# Mutating a nanobody against an HPt domain

The most distinctive residue at this site is a histidine on a helix, the kind of side chain HPt domains use to relay phosphate. The target is an HPt domain-containing protein from Spirochaetaceae, and the binder is a 125-residue nanobody. All structures and binding effects here are computed and would need confirming at the bench.

Target sequence, possibly one domain of the protein: MNHYTQRFERFVARFSGHEEVVARMAGLFLQDAPRRLDEIDSGYRERDWERVITAAHSLVNIAGTMQAFEAAEQARKLEAAVRARAYAEIPQLSSCLQSDLQQALQVVHSYSEASV

Starting nanobody: QVQLVESGGGLVQAGGSLRLACIASGRTFDILQMAWFRQAPGKEREFVAAIFIMFDYSYYGESVKGRFTISRDNAKNTVYLQMNRLKPEDTAVYFCAAEALGYDDDGELEQDTFWGQGTQVTVSS

Predicted complex (target, then binder):
């Protein structure tokens, strides 16, 4: 059992009696997080640093909201690297972010499947 | 650190409307969610409404659903509570709250809650 699974279960429990809130947020997270990852990849290829910053910042917020603090921290590191013009670091930071975010997405996806 | 300032409270007759505003300042970049709570004299603080910032998703306490609307203005770091069809039971001090990312003493991410000072809403019958 990973650390995020327990934290996410506690998050779900905060909405006892309002289960539709978590279900809605889980659905939005599953849709939006992969889209933001694609924006980071596309922005890097096009050297559109504002698009990378915007997408990374969005991932900090949506991962943090879903209690996926490991993914949120990776997104913050990526955003900071772009703002510092440390562009050579971006491919590795993006890979780390994707890895941590995929772990969170898998937990949220399993929750959504069990709840349907 | 986040500072929150509420405005827009006052006295209104039953059936009337008010619009509250909550302006956030400081480290607003890390805000995940903003919410309204209320507290009537001698009662526990009650959840009113919340908005998750990047999800742009809002939800409401059962007693205000259909009458109150929470919204935000990204450009101004401001969240609003539109209160329609007000009832004497809505009389309370209304508090803005924000949940934001921070770091604990060990350098790990954590979620912190910040509160405004409140604004009085009084609904006369």
């Amino acid at each position: 059992m990973n650390h995020y699974t327990q934290r996410f279960e506690r998050f779900v429990a905060r909405f006892s009696g309002h289960e539709e809130v978590v279900a809605r947020m889980a659905g939005l997270f599953l849709q939006d997080a992969p889209r933001r990852l694609d924006e980071i990849d596309s922005g890097y290829r096009e050297r559109d640093w504002e698009r990378v910053i915007t997408a990374a910042h969005s991932l900090v917020n949506i991962a943090g909201t879903m209690q996926a603090f490991e993914a949120a921290e990776q997104a913050r590191k990526l955003e900071a690297a772009v703002r510092a013009r440390a562009y050579a670091e971006i491919p590795q930071l993006s890979s780390c972010l994707q890895s941590d975010l995929q772990q969170a997405l898998q937990v949220v996806h399993s929750y959504s499947e069990a709840s349907v | 650190q986040v500072q929150l300032v509420e405005s827009g409270g006052g006295l209104v007759q039953a059936g009337g409307s008010l619009r509250l505003a909550c302006i956030a300042s400081g480290r607003t970049f890390d805000i995940l969610q903003m919410a309204w709570f209320r507290q009537a004299p001698g009662k526990e603080r009650e959840f009113v409404a919340a908005i998750f910032i990047m999800f742009d998703y809002s939800y409401y306490g059962e007693s205000v659903k259909g009458r109150f609307t929470i919204s935000r203005d990204n450009a101004k770091n401001t969240v609003y509570l539109q209160m329609n069809r007000l009832k004497p039971e809505d009389t309370a001090v209304y508090f803005c709250a924000a949940e934001a990312l921070g770091y604990d003493d060990d350098g790990e991410l954590e979620q912190d809650t910040f509160w405004g000072q409140g604004t009085q809403v009084t609904v006369s019958s």

Numbering is sequential along each chain, not Kabat or IMGT. CDR1 sits by that histidine, target H57, CDR2 covers a hydrophobic patch around target M25, and CDR3 reaches target F69 and E73. Mutations are always in the nanobody and are made on the running best, initially the starting sequence.

## Design 1: L32A/F55W

L32 in CDR1 rests on target N61 and G64, while F55 in CDR2 nestles among target M25, L28, F29, I62, T65 and M66. After L32A/F55W, the binder shows a predicted loss in affinity relative to the running best.

W55 keeps those neighbors and adds a hydrogen bond to target D32, while A32 touches target T65 instead. Lost leucine packing or an oversized indole could outweigh the new bond.

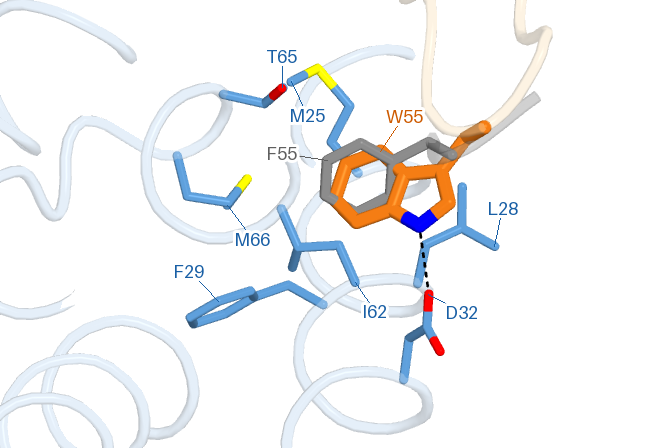
F55W, with the old side chain gray, the new one orange, and target residues including M25, L28 and D32 blue. Throughout, dashed lines are the polar contacts of just the one model drawn; the description keeps to bonds found in a majority of the models.

## Design 2: F29I/I31K/Y103F

In CDR1, F29 leans on target H57 and the I31 backbone hydrogen-bonds to target N61. Y103 in CDR3 packs against and hydrogen-bonds to target E73 and R76. Applied to the running best, these mutations are predicted to strongly disfavor binding.

No reliable pose emerges. Losing the tyrosine hydroxyl may contribute, but the CDR1 changes are suspects too.

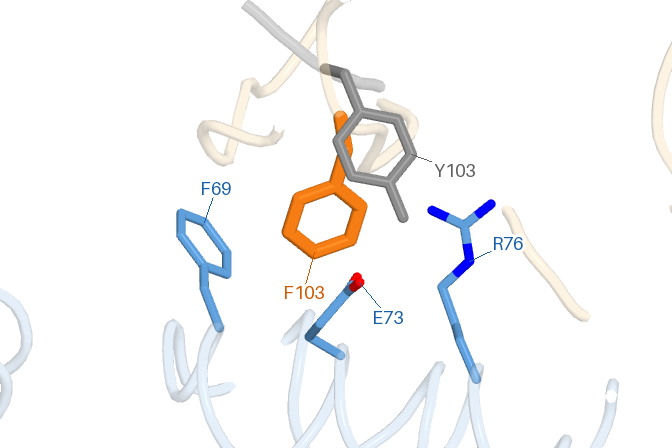
Y103F laid onto the earlier pose, beside target F69, E73 and R76.

## Design 3: F55I/E99A/L101Y

F55 fills the hydrophobic patch, and in CDR3, E99 forms a salt bridge with target R14 and L101 touches target F69. When you put these mutations into the binder, computed affinity falls sharply.

The model cannot place this variant confidently. Giving up a well-packed ring and a charge pair together is plausibly too much.

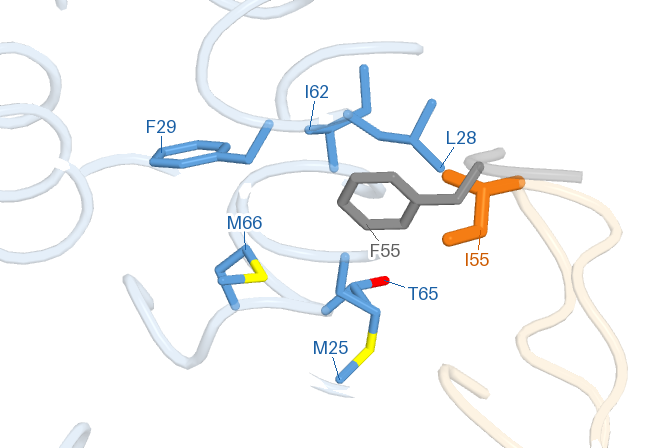
F55I among target M25, L28, F29, I62, T65 and M66.

## Design 4: Y59G/L101R/Y103H

Y59 in CDR2 covers target F15 and V21, L101 meets target F69, and Y103 holds target E73 and R76. All told, this variant is predicted to bind about as well as the running best, which stays.

The pose shifts. G59 only grazes the target and H103 loses steady contact, but R101 packs on target V60 and hydrogen-bonds to N61. Binder F47 also picks up target F15 and H18, so new contacts may offset the losses.

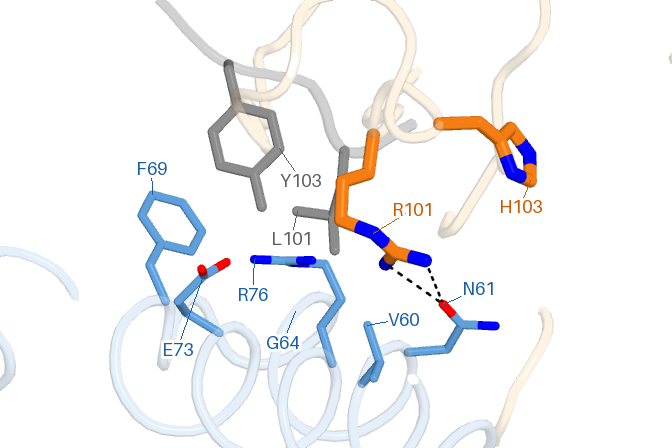
L101R and Y103H near target V60, N61, E73 and R76.

## Design 5: I53L/Y57K

In CDR2, I53 makes no lasting target contact, while Y57 lies against target V21 and R24. After I53L/Y57K, the binder shows a large predicted loss in affinity.

There is no trustworthy pose to inspect. Lysine beside target R24 could be repelled, though I53L might also disturb the loop.

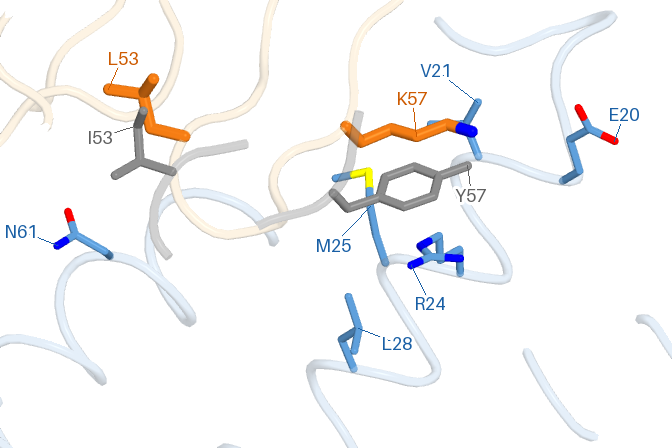
Y57K and I53L with target V21, R24, M25 and N61.

## Design 6: I31V/Y57D/L109R

I31 bonds through its backbone to target N61, Y57 contacts target V21 and R24, and L109 in CDR3 sits on target F69, A72 and E73. These mutations strongly disfavor binding in the model.

The pose is again uncertain. Both new charges could find opposite charges nearby, so my guess is that nonpolar packing matters more here.

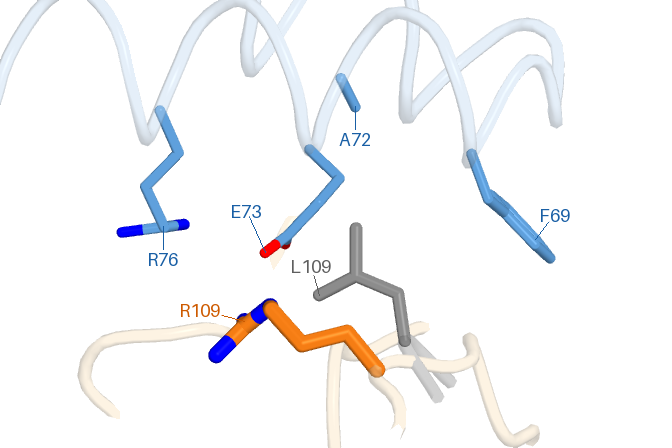
L109R beside target F69, A72, E73 and R76.

## Design 7: F29V/M54L

Binder F29 touches target H57, and M54 in CDR2 lies along target S58, N61 and I62. When you put in F29V/M54L, predicted affinity falls.

V29 loses steady contact and L54 drops target S58. Binder D30 gains a hydrogen bond to target H57, but F55 loses target F29 and M66. Branched leucine may be unseating its neighbor.

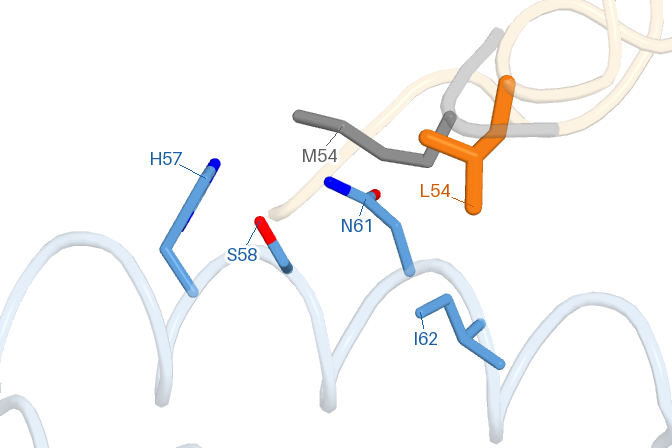
M54L alongside target H57, S58, N61 and I62.

## Design 8: F29W/F52I

Binder F29 rests on target H57, and F52 in CDR2 spans target F15, M25 and T65. All told, the variant is predicted to bind no differently, and it is not kept.

W29 has no stable contact, I52 retains only target M25, and binder Y59 gains target H18. Apparently neither original phenylalanine is essential.

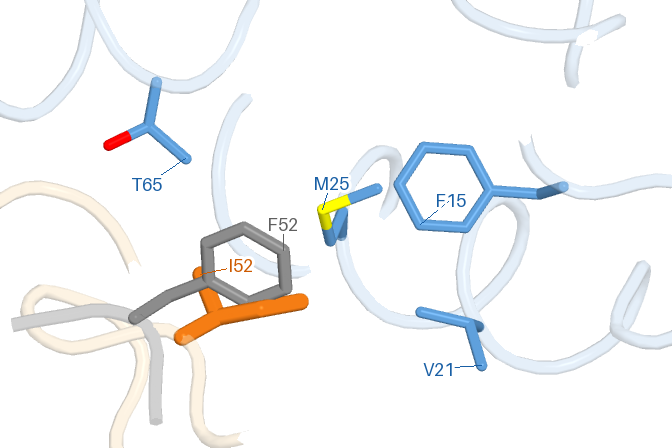
F52I with target F15, V21, M25 and T65.

## Design 9: Y57L/L109Y

Y57 contacts target V21 and R24, and L109 contacts target F69, A72 and E73. After Y57L/L109Y, the binder shows a predicted gain in affinity and becomes the running best.

L57 now packs against target R24 and M25, and Y109 against target A72, E73 and R76. Leucine probably suits the greasy methionine, and a ring can lie along charged side chains, but the two effects are not separated.

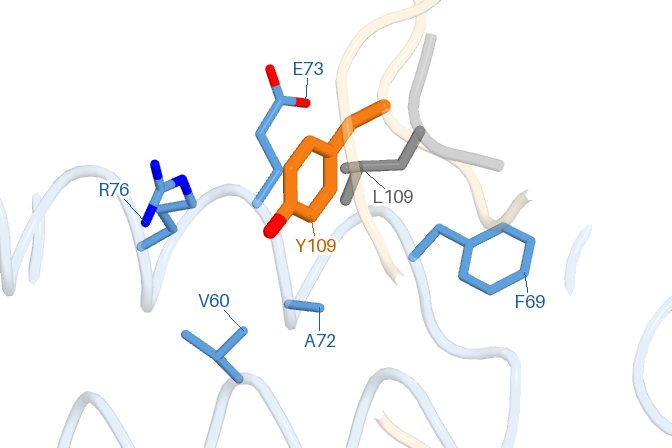
L109Y with target F69, A72, E73 and R76.

## Design 10: D30Y/Y59N/Y103T

In the new running best, D30 in CDR1 forms a salt bridge with target R76, Y59 covers target F15, H18 and V21, and Y103 bonds to target E73. This trio is predicted to disfavor binding heavily.

Y30 reaches target H57, V60 and R76 and hydrogen-bonds to E79, but N59 and T103 largely lose touch. Those gains seemingly cannot replace a salt bridge and two rings.

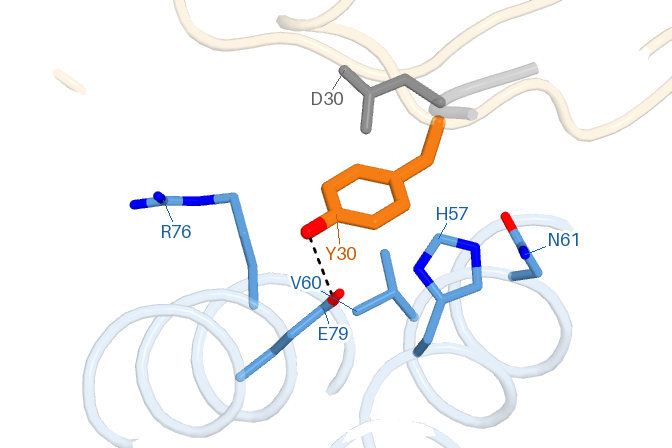
D30Y near target H57, V60, R76 and E79.

## Design 11: F29N/F52V

Binder F29 meets target H57, and F52 meets target F15, M25 and T65. With F29N/F52V in the binder, modelled affinity falls.

The N29 backbone bonds to target N61 while binder I31 loses that bond, and V52 keeps only target M25. Isoleucine kept the same contact without a penalty, so valine may be too small, or N29 may be responsible.

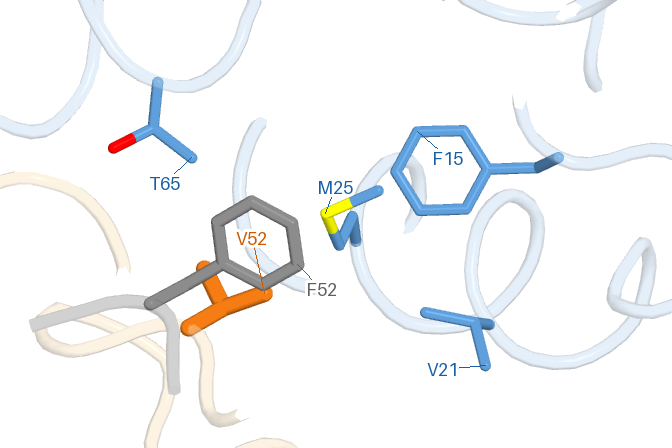
F52V with target F15, V21, M25 and T65.

## Design 12: F52I/M54A/E110V

F52 spans target F15, M25 and T65, M54 touches target N61 and I62, and E110 in CDR3 only brushes target F69. All told, this variant is predicted to bind more strongly, and it becomes the running best.

I52 keeps target M25, A54 keeps both partners, and V110 makes no steady contact. The contacts do not explain the gain, though smaller side chains might let CDR2 settle more comfortably.

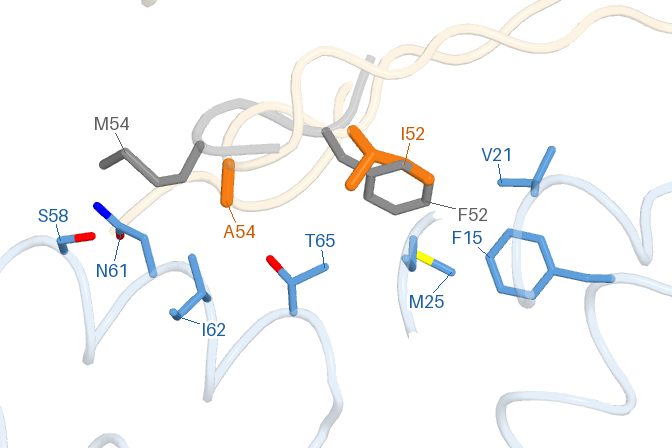
F52I and M54A with target M25, N61, I62 and T65.

## Design 13: Y109L/Q111S

Y109 lies on target A72 and E73, while Q111 in CDR3 bonds to target Q67 and touches F69. After Y109L/Q111S, the binder shows predicted parity with the running best, which stays.

L109 keeps both contacts and S111 still touches target F69. Binder E99 now hydrogen-bonds to target Q67, perhaps compensating for the glutamine.

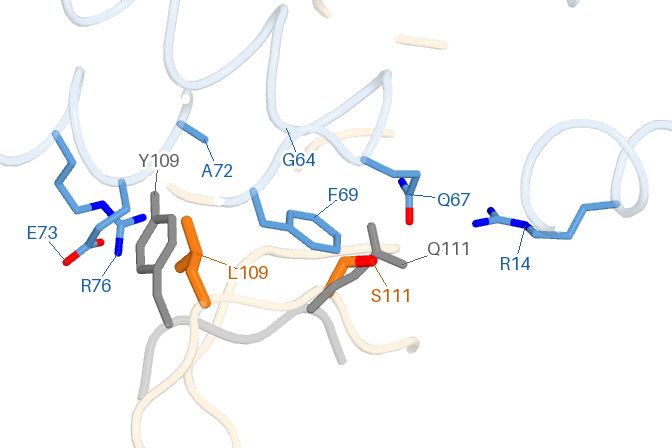
Y109L and Q111S near target Q67, F69, A72 and E73.

## Design 14: F55S/Y103F/Y109E

F55 occupies the hydrophobic patch, Y103 bonds to target E73, and Y109 covers target A72 and E73. Applied to the running best, these mutations greatly disfavor binding in the prediction.

S55 and E109 hardly reach the target, and F103 packs on target R76 without a hydrogen bond. An emptied patch and a negative charge near target E73 are both likely costs.

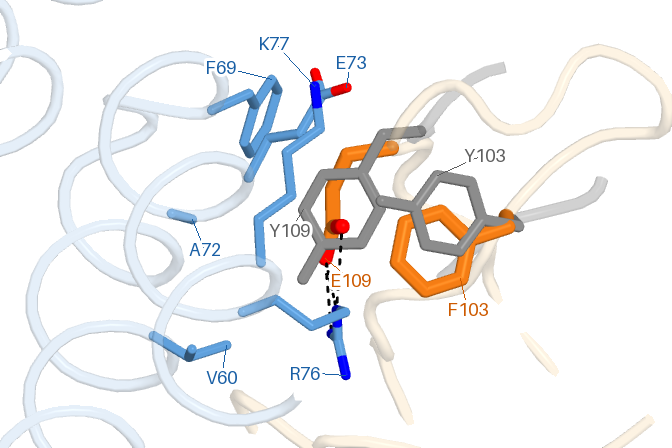
Y109E and Y103F near target F69, E73, R76 and K77.

## Design 15: D30L/L57W

D30 touches target V60 and pairs with R76, while L57 sits on target R24 and M25. When you put in D30L/L57W, predicted affinity falls steeply.

L30 packs on target V60 and N61 but cannot form the salt bridge, and W57 trades target M25 for V21. Both designs replacing D30 fare much worse, suggesting its charge matters, though neither isolates it.

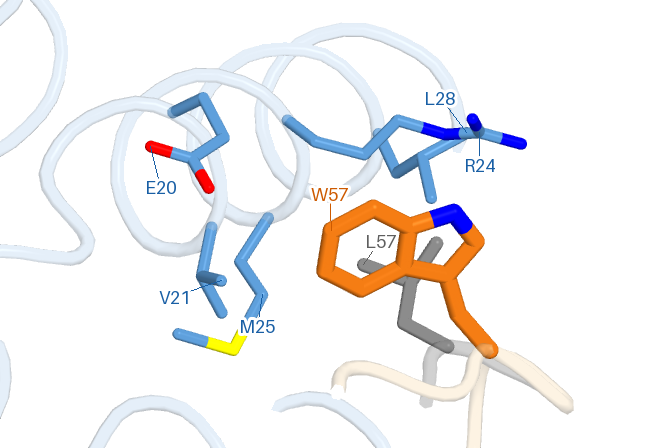
L57W beside target V21, R24, M25 and L28.

## Design 16: F29D/Y109L

Binder F29 now has no steady target contact, and Y109 rests on target A72 and E73. All told, the variant is expected to bind about the same, so the running best stays.

D29 only skims target N61, and L109 packs on target F69, A72 and E73. Leucine again seems as good as tyrosine here, hinting that Y57L drove the gain in design 9.

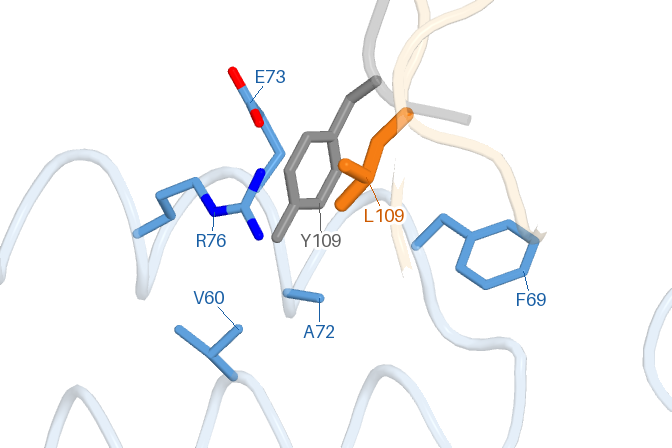
Y109L with target F69, A72, E73 and R76.

## What this target wants from a binder

The overall best is design 12, carrying F52I/M54A/Y57L/L109Y/E110V. It has a confidently modelled interface and is predicted to bind far better than the start.

Final nanobody: QVQLVESGGGLVQAGGSLRLACIASGRTFDILQMAWFRQAPGKEREFVAAIIIAFDLSYYGESVKGRFTISRDNAKNTVYLQMNRLKPEDTAVYFCAAEALGYDDDGEYVQDTFWGQGTQVTVSS

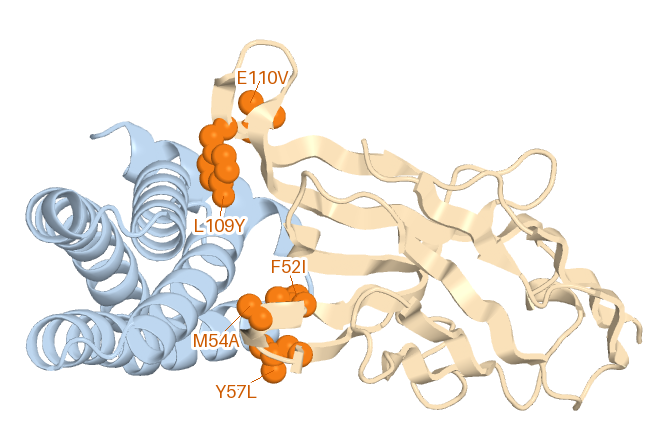
The final complex, with the target pale blue, the binder pale orange, and side chains that differ from the start as orange spheres.

Since every design combines mutations, single-position preferences are inferences. The predictions favor a hydrophobic CDR2, with F55 in the patch around target M25, L28 and I62, flanked by I52, a small A54 and L57.

Around that core, they favor keeping binder D30 paired with target R76, E99 with target R14, and L32 against target N61 and G64. Binder Y59 covers target F15, H18 and V21, and Y103 bonds to target E73, although a shifted pose manages without both. Binder position 109 takes leucine or tyrosine, and the contact with target H57 appears dispensable.

The predictions argue against replacing binder F55, removing the acid at 30, putting a charge at 57 or 109, or placing tryptophan at 57.